User: The target is a DUF3224 domain-containing protein from Pseudomonadota: MQNTATGTFDVKLTPIGSDDGPIGGMSIDKTFRGDLQGTSAGQMLAFRSGVEGSAGYVAMERVTATLGGKQGSFILQHSGLMDKGTPSLTVVVVPDSASDGLTGLTGTMTIDALQDRHDYVFRYKL
The starting binder is an antibody Fv with a heavy and a light chain: VH: QVQLVQSGAEVKKPGASVKVSCKASGYNFVRYLLHWVRQAPGQGLEWMGYILAILGIIKYNEKFKGKATMTSDTSASTAYMELSSLRSDDTAVYYCARDASEKRKHYYWGQGTTVTVSS VL: DIVMTQSPSTLSASVGDRVTITCKASQSIDDDLAWYQQKPGKAPKLLISDASNLASGVPSRFSGSGSGTEFTLTISSLQPDDFATYFCQQDKDAPWTFGQGTKLEIK

The two are predicted to dock like this:
């Protein structure tokens, strides 16, 4: 049975790691609001080329949240690209990463970033 | 050495717009948050927002949404802030500043750009 | 928004004096507080990060302390170069607000 959770999140990004070379590391701290209620912590690696609008990132984050009245944690994996302004983004629950009341969770998330607002739609099975 | 060099002073009439630049050197421009901070005459400092160019992320202080537009040109290692529909209370010194780069937080500042709005 | 309140607004002191400036947050900011020095016509300069960590190149007569909602900047023996305006800033939650400033004047 597939369910849909919607809401917003705020995010704090902090540079981590070395200044040397083209790949930037960031820590991620989010607060989720709406149907997912909780927080996450994670890390990303990112690269932006010299071609305008061309960049990519990968990230992992542990979400600790209440979802559908159940509490637990799970890992989201991000793979995002921008190809001369054309975005593609995959955000998925890492298989068998969920715990406690969310054990067995699977799903995908879409994120719509309007200026400095981040809307999510999380399609999941529990 | 890290440097942030801003564009020169501007005098504008109410209703006009202005675009301030901040050219970075001595570090990997896209990797760090670059902030904008203003200081009105005789007043304190106000954080306006930041750009994190590597991700194309822009965060605004809600107070300045619609007033300020922040952009960057990564090939030129330059950040921009445009202020629209200028009013006399937009008169201030506008600074760019870079977030931390080491084990401890470092905050590097541009020299400031004075924007004067008078009729 | 987290409100940062500094005291005093103005402080008169002599070379060699020990001075203390305080900064109060409207809610806990843990140790996510910075102190800056600003001289007329110049950009602010970072003195202290994370409430107590002295920035590179800052003289050891400057120190910071506190956590939660109350913080202090101390200058143990004022030098002529220390007459300036001092600001605190929290970086716990956006918007990353500043205190209104403390002007340190020569007596």
């Amino acid at each position: 049975m597939q369910n849909t959770a919607t809401g917003t999140f705020d995010v704090k990004l902090t540079p981590i790691g070395s200044d040397d070379g083209p790949i930037g590391g960031m820590s991620i701290d989010k607060t989720f609001r709406g149907d997912l209620q909780g927080t996450s912590a994670g890390q990303m690696l990112a690269f932006r080329s010299g071609v305008e609008g061309s960049a990519g990132y990968v990230a992992m984050e542990r979400v600790t949240a209440t979802l559908g009245g159940k509490q637990g944690s799970f890992i989201l994996q991000h793979s995002g690209l921008m190809d001369k302004g054309t975005p593609s983004l995959t955000v998925v629950v890492v298989p068998d990463s969920a715990s406690d009341g969310l054990t067995g969770l699977t799903g995908t998330m879409t994120i719509d970033a309007l200026q400095d607002r981040h809307d999510y739609v999380f399609r999941y099975k529990l | 050495q890290v440097q942030l060099v801003q564009s020169g002073a501007e005098v504008k009439k109410p209703g006009a717009s202005v675009k301030v630049s901040c050219k970075a050197s001595g570090y990997n421009f896209v990797r760090y948050l670059l902030h904008w901070v203003r200081q009105a005459p005789g007043q304190g400092l106000e954080w306006m927002g930041y750009i994190l160019a590597i991700l194309g992320i822009i965060k605004y202080n809600e107070k300045f949404k619609g007033k300020a537009t922040m952009t960057s040109d990564t090939s030129a290692s330059t950040a921009y802030m445009e202020l629209s529909s200028l009013r006399s209370d937009d008169t201030a010194v506008y600074y760019c500043a870079r977030d931390a780069s080491e084990k401890r937080k470092h905050y590097y500042w541009g020299q400031g750009t004075t924007v004067t709005v008078s009729s | 928004d987290i409100v940062m309140t500094q005291s005093p607004s103005t402080l008169s002191a002599s070379v060699g004096d020990r001075v203390t400036i305080t900064c109060k947050a409207s809610q806990s900011i843990d140790d996510d507080l910075a102190w800056y020095q600003q001289k007329p016509g110049k950009a602010p300069k970072l003195l202290i990060s994370d409430a107590s960590n002295l920035a590179s190149g800052v003289p050891s007569r400057f120190s910071g302390s506190g956590s939660g909602t109350e913080f202090t900047l101390t200058i143990s023996s004022l030098q002529p170069d220390d007459f300036a305006t001092y600001f605190c800033q929290q970086d716990k939650d956006a918007p990353w607000t500043f205190g209104q400033g403390t002007k340190l004047e020569i007596k």
What does the site look like?

Model: Numbering runs sequentially along each chain, without an antibody scheme. The target's strands present a hydrophobic patch, including L13, M26, M44, A46 and F47, which heavy L52, I54 and L55 of CDR-H2 cover. Heavy R31 and Y32 of CDR-H1 engage an acidic target loop around D19. The heavy framework reaches target D116, and light CDR-L3 meets target K12. All structures and outcomes here are computed predictions about the interface, not measurements.

User: Heavy S101, in CDR-H3, has no consistent contact with the target. What's the binding outcome of heavy S101A?

Model: No meaningful shift is predicted. The alanine grazes target T14, P15 and I16, and heavy L33 gains packing against target L13, but these additions seem too small to matter. The starting design remains the current lead.

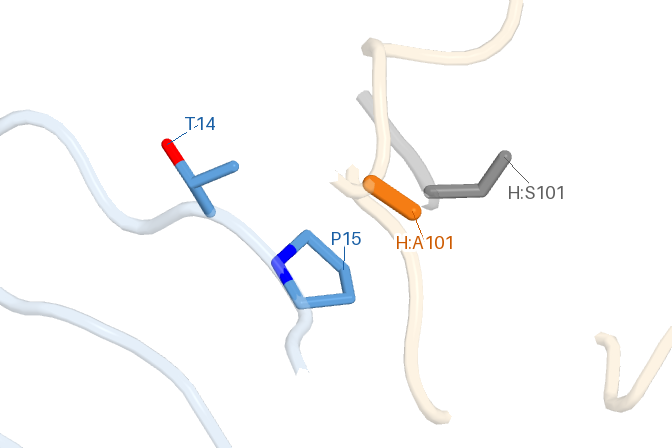
Heavy S101A near target T14 and P15, with the old binder laid onto the new pose, the old side chain gray, the new one orange and target residues blue. Here and below, any dashes link polar atoms that lie close in one sampled model; the text follows the consensus of the predictions, so the two can differ.

User: Heavy L52 rests against target L13 and M26, and light D91 makes a backbone hydrogen bond to target K12. Is heavy L52D/light D91R an upgrade over the current lead?

Model: No, it's a predicted downgrade and is set aside. The mutant has no reliable pose. Burying a carboxylate in the hydrophobic patch could be costly, as could placing arginine near a lysine, but the two effects can't be separated.

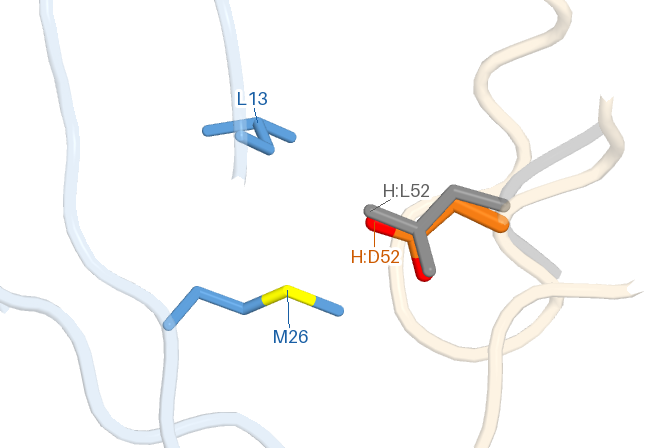
Heavy L52D with target L13 and M26.

User: Light K92, in CDR-L3, only brushes target K12. Judge light K92W: does binding drop?

Model: Yes, predicted binding drops, so the lysine stays. The complex can't be placed with confidence, leaving no contacts to explain the loss. Tryptophan may simply be too bulky at this edge.

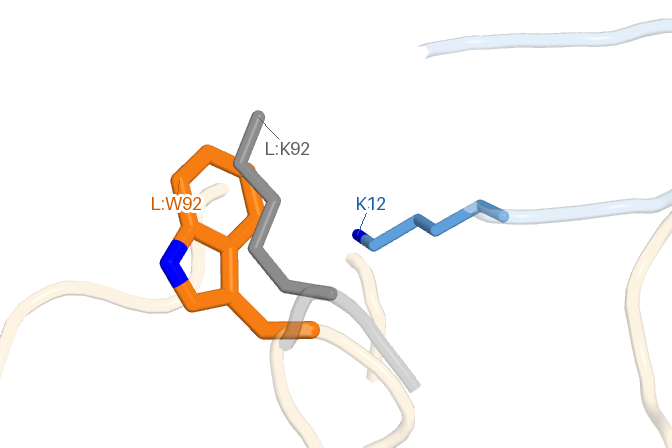
Light K92W beside target K12.

User: In CDR-H2, heavy I54 lies against target A46, F47 and R48, while heavy I57 just reaches target L13. What's the outcome of heavy I54L/I57E?

Model: A predicted improvement, and this mutant becomes the current lead. Heavy L54 contacts target M26, A46 and F47 and makes a backbone hydrogen bond to target R48. Heavy E57 hydrogen-bonds to target H118. Packing is lost between heavy L55 and target Y57, and between heavy K65 and target D116. Leucine's shape may fit the patch better, and glutamate finds a polar partner, but either could account for the gain.

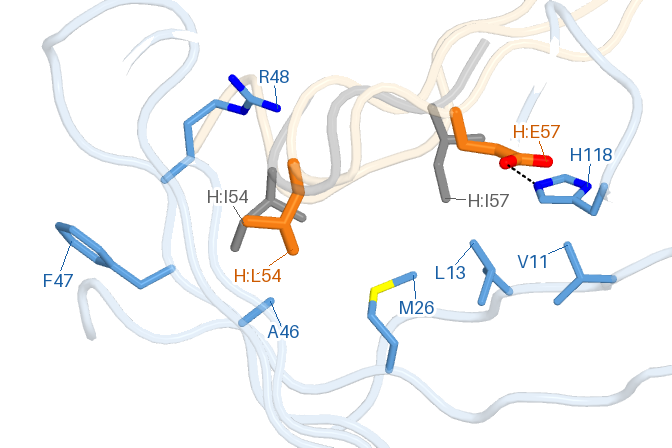
Heavy I54L/I57E among target V11, L13, M26, A46, F47, R48 and H118.

User: With heavy L54 now on target M26, A46 and F47, is heavy L54Y an upgrade?

Model: No, it's modelled as a downgrade, and leucine is kept. No dependable pose emerges. Since isoleucine and leucine both fit, the space probably suits an aliphatic side chain better than a long ring with a polar tip.

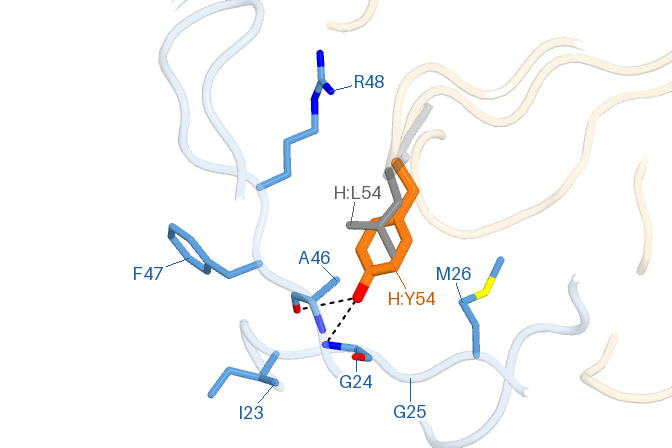
Heavy L54Y with target I23 to M26 and A46 to R48.

User: Heavy Y27, in CDR-H1, makes glancing contact with target D19. Does binding drop with heavy Y27R?

Model: No, it's predicted to hold steady, and the current lead is unchanged. The arginine finds no lasting partner, although heavy N28 gains a hydrogen bond to target D19. Merely putting positive charge near the acidic loop appears insufficient.

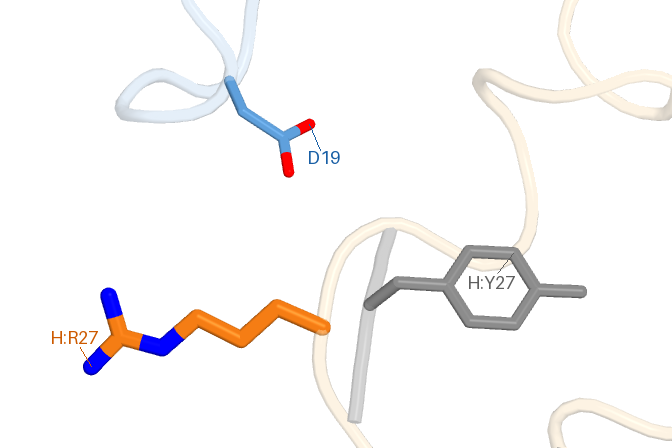
Heavy Y27R near target D19.

User: Heavy Y32 leans on target P15 and D19 and hydrogen-bonds to the latter. What does heavy Y32K do to binding?

Model: The predictions show no meaningful shift, so tyrosine stays. The lysine forms a salt bridge with target D19. Heavy R31 loses its own bridge to that residue and moves its hydrogen bonding from the backbone of target I16 to that of D19 and D20. Heavy L52 also loses packing on target L13. The gains and losses plausibly cancel.

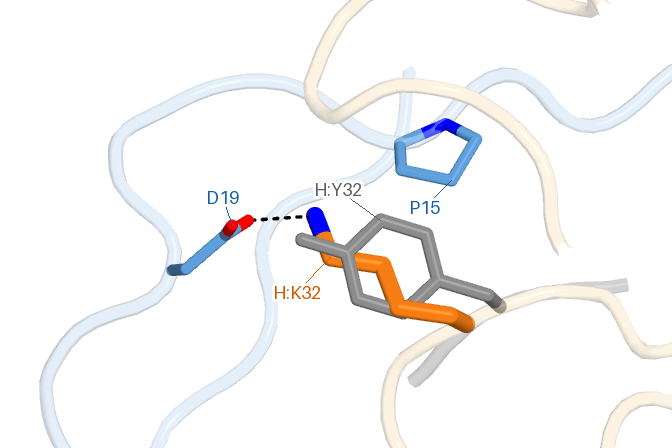
Heavy Y32K with target P15 and D19.

User: Heavy L52 covers target L13 and M26, heavy S101 now skims target P15 and I16, and light D32 in CDR-L1 has no regular partner. Is heavy L52W/heavy S101R/light D32E an upgrade?

Model: Yes, a large predicted upgrade, and all three enter the current lead. Heavy W52 spans target L13, M26 and M44, heavy R101 lies against target D19, and light E32 just reaches target K12. Heavy L33 gains packing on target P15 and M26, and heavy L55 on target A46, while heavy Y32 loses its packing. Fuller coverage of the hydrophobic patch by the broad indole ring is a reasonable explanation, though no mutant isolates it.

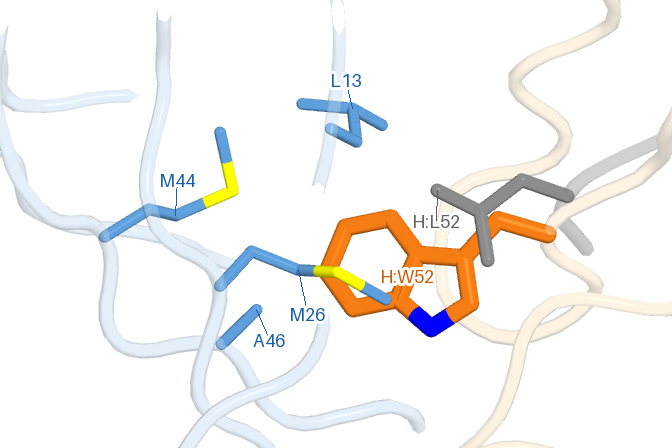
Heavy L52W with target L13, M26, M44 and A46.

User: Heavy K103, in CDR-H3, has only faint contact with target P15. Judge heavy K103S: does binding drop?

Model: No, predicted binding climbs, and serine joins the current lead. It only grazes target T14 and P15, but heavy Y32 now packs against target P15 and hydrogen-bonds to target D19, where heavy R31 also gains packing. Heavy L33, L55 and E57 each lose some contact. The benefit may be indirect, with a shorter side chain letting neighboring loops settle.

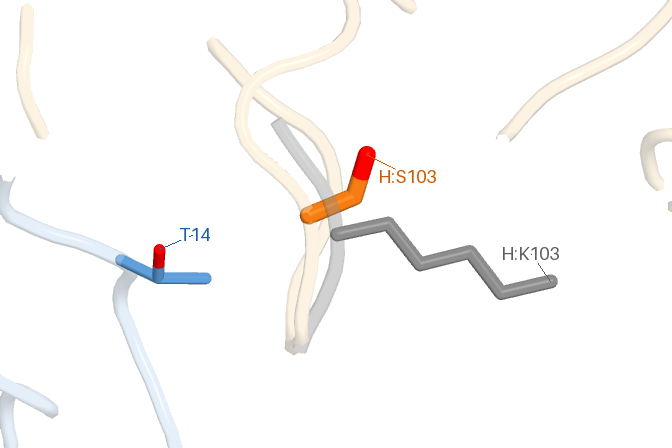
Heavy K103S beside target T14.

User: Heavy R31 now hydrogen-bonds to the target backbone from S18 to G21 and rests on target D19 and G24. What's the outcome of heavy R31N?

Model: A computed improvement, which is carried forward. Asparagine keeps the bonds to target S18 and G21 and the contact with G24. Heavy N28 gains hydrogen bonds to the backbone of target D19 and G21 and packs against D20, while heavy R101 loses a salt bridge to target D19. The compact amide probably lets CDR-H1 fit more closely along the target loop.

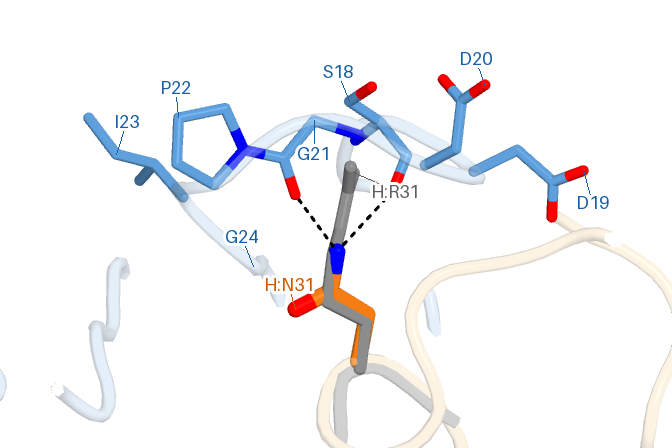
Heavy R31N with target residues S18 to G24.

User: Heavy A53 makes a backbone hydrogen bond to target R48, and heavy A100 lightly touches target P15. Is heavy A53E/A100K an upgrade?

Model: No, it's a large predicted downgrade, and neither is kept. The pose is too uncertain to read. Both substitutions put long, charged side chains where a methyl group sits, so either might disturb the fit.

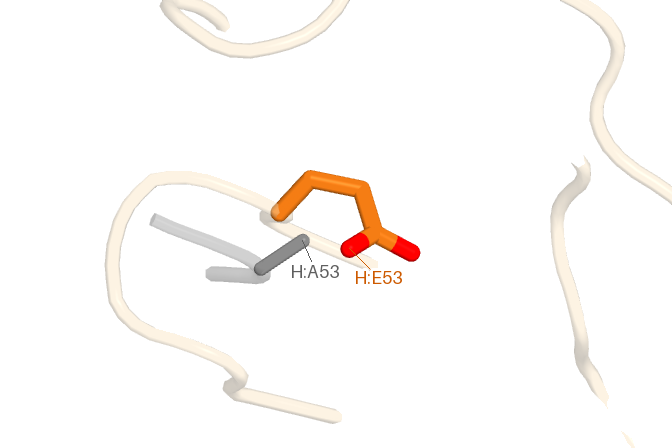
Heavy A53E in the double mutant, with no target residue close enough to draw.

User: Judge heavy A53E alone, at that same backbone contact with target R48: does binding drop?

Model: Yes, predicted binding drops sharply, so alanine stays. The backbone bond survives and heavy W52 gains contact with target P15, but heavy L33 loses its packing on target L13 and M26, as does heavy N28 on target D20. This substitution alone is enough for a large loss, perhaps because glutamate's size or charge unsettles the surrounding binder loops.

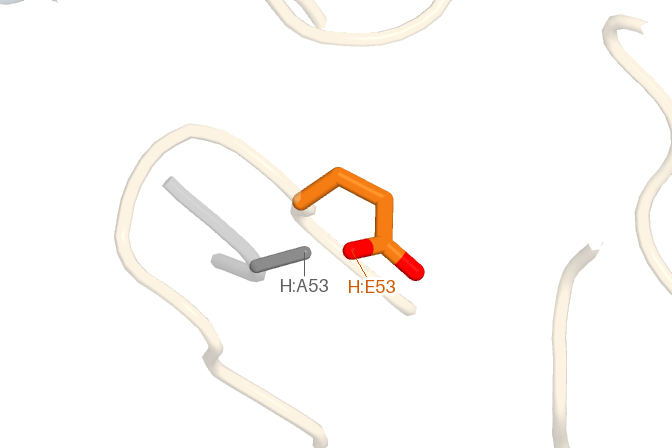
Heavy A53E alone, with no target residue near enough to show.

User: Heavy N31 bonds to the backbone of target S18 and G21 and sits against G24. What's the outcome of heavy N31Y?

Model: A reduction in predicted binding, so asparagine remains. Tyrosine instead bonds to the backbone of target P22 and lies along P22, I23 and G24, while heavy N28 loses its hold on target D19 to G21. Like arginine, it may be too large to let heavy N28 approach the loop closely.

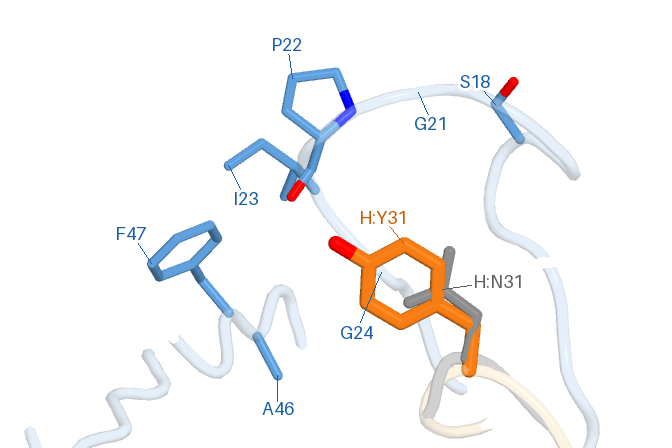
Heavy N31Y with target S18, G21 to G24, A46 and F47.

User: Light N53, in CDR-L2, makes no sustained target contact. Is light N53S an upgrade?

Model: No, it's a sideways move in the predictions and isn't adopted. Serine doesn't engage the target either, which likely explains the lack of effect.

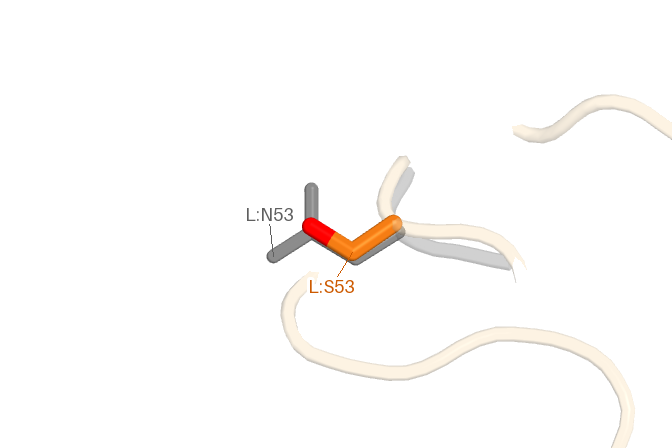
Light N53S, with no target residue within drawing distance.

User: Which design comes out best overall?

Model: The one with heavy R31N/L52W/I54L/I57E/S101R/K103S and light D32E. It is predicted to bind far better than the start, with a confidently modelled interface.

Its sequence is: VH: QVQLVQSGAEVKKPGASVKVSCKASGYNFVNYLLHWVRQAPGQGLEWMGYIWALLGEIKYNEKFKGKATMTSDTSASTAYMELSSLRSDDTAVYYCARDARESRKHYYWGQGTTVTVSS VL: DIVMTQSPSTLSASVGDRVTITCKASQSIDDELAWYQQKPGKAPKLLISDASNLASGVPSRFSGSGSGTEFTLTISSLQPDDFATYFCQQDKDAPWTFGQGTKLEIK

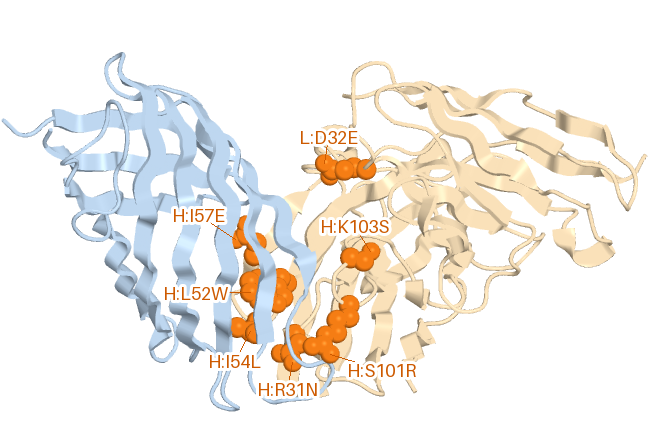
The whole final complex, with the target pale blue, the binder pale orange and side chains that differ from the start as orange spheres.

User: What does this target want from a binder?

Model: The predictions favor a hydrophobic center with closely fitted polar edges. Heavy W52, with leucines at heavy 33, 54 and 55, covers target L13, M26, M44, A46 and F47. The backbone of heavy A53 and L54 holds target R48. Along the acidic loop, compact amides at heavy 28 and 31 bond to the target backbone, while heavy Y32 and R98 pair with target D19.

Around the rim, the favored design has a small serine at heavy 103, heavy R104 along target K12 to T14, and heavy E57 bonded to target H118. Salt bridges join heavy K65 to target D116 and light E32 to target K12. Several of these residues arrive together or are never varied, so their individual worth is uncertain.

The predictions disfavor glutamate at heavy 53 most clearly, along with tyrosine at heavy 31 or 54, tryptophan at light 92, and the pairing of aspartate at heavy 52 with arginine at light 91. Extra positive charge at heavy 27 or 32 brings no expected gain, which suggests that fitting the acidic loop's shape matters more than countering its charge.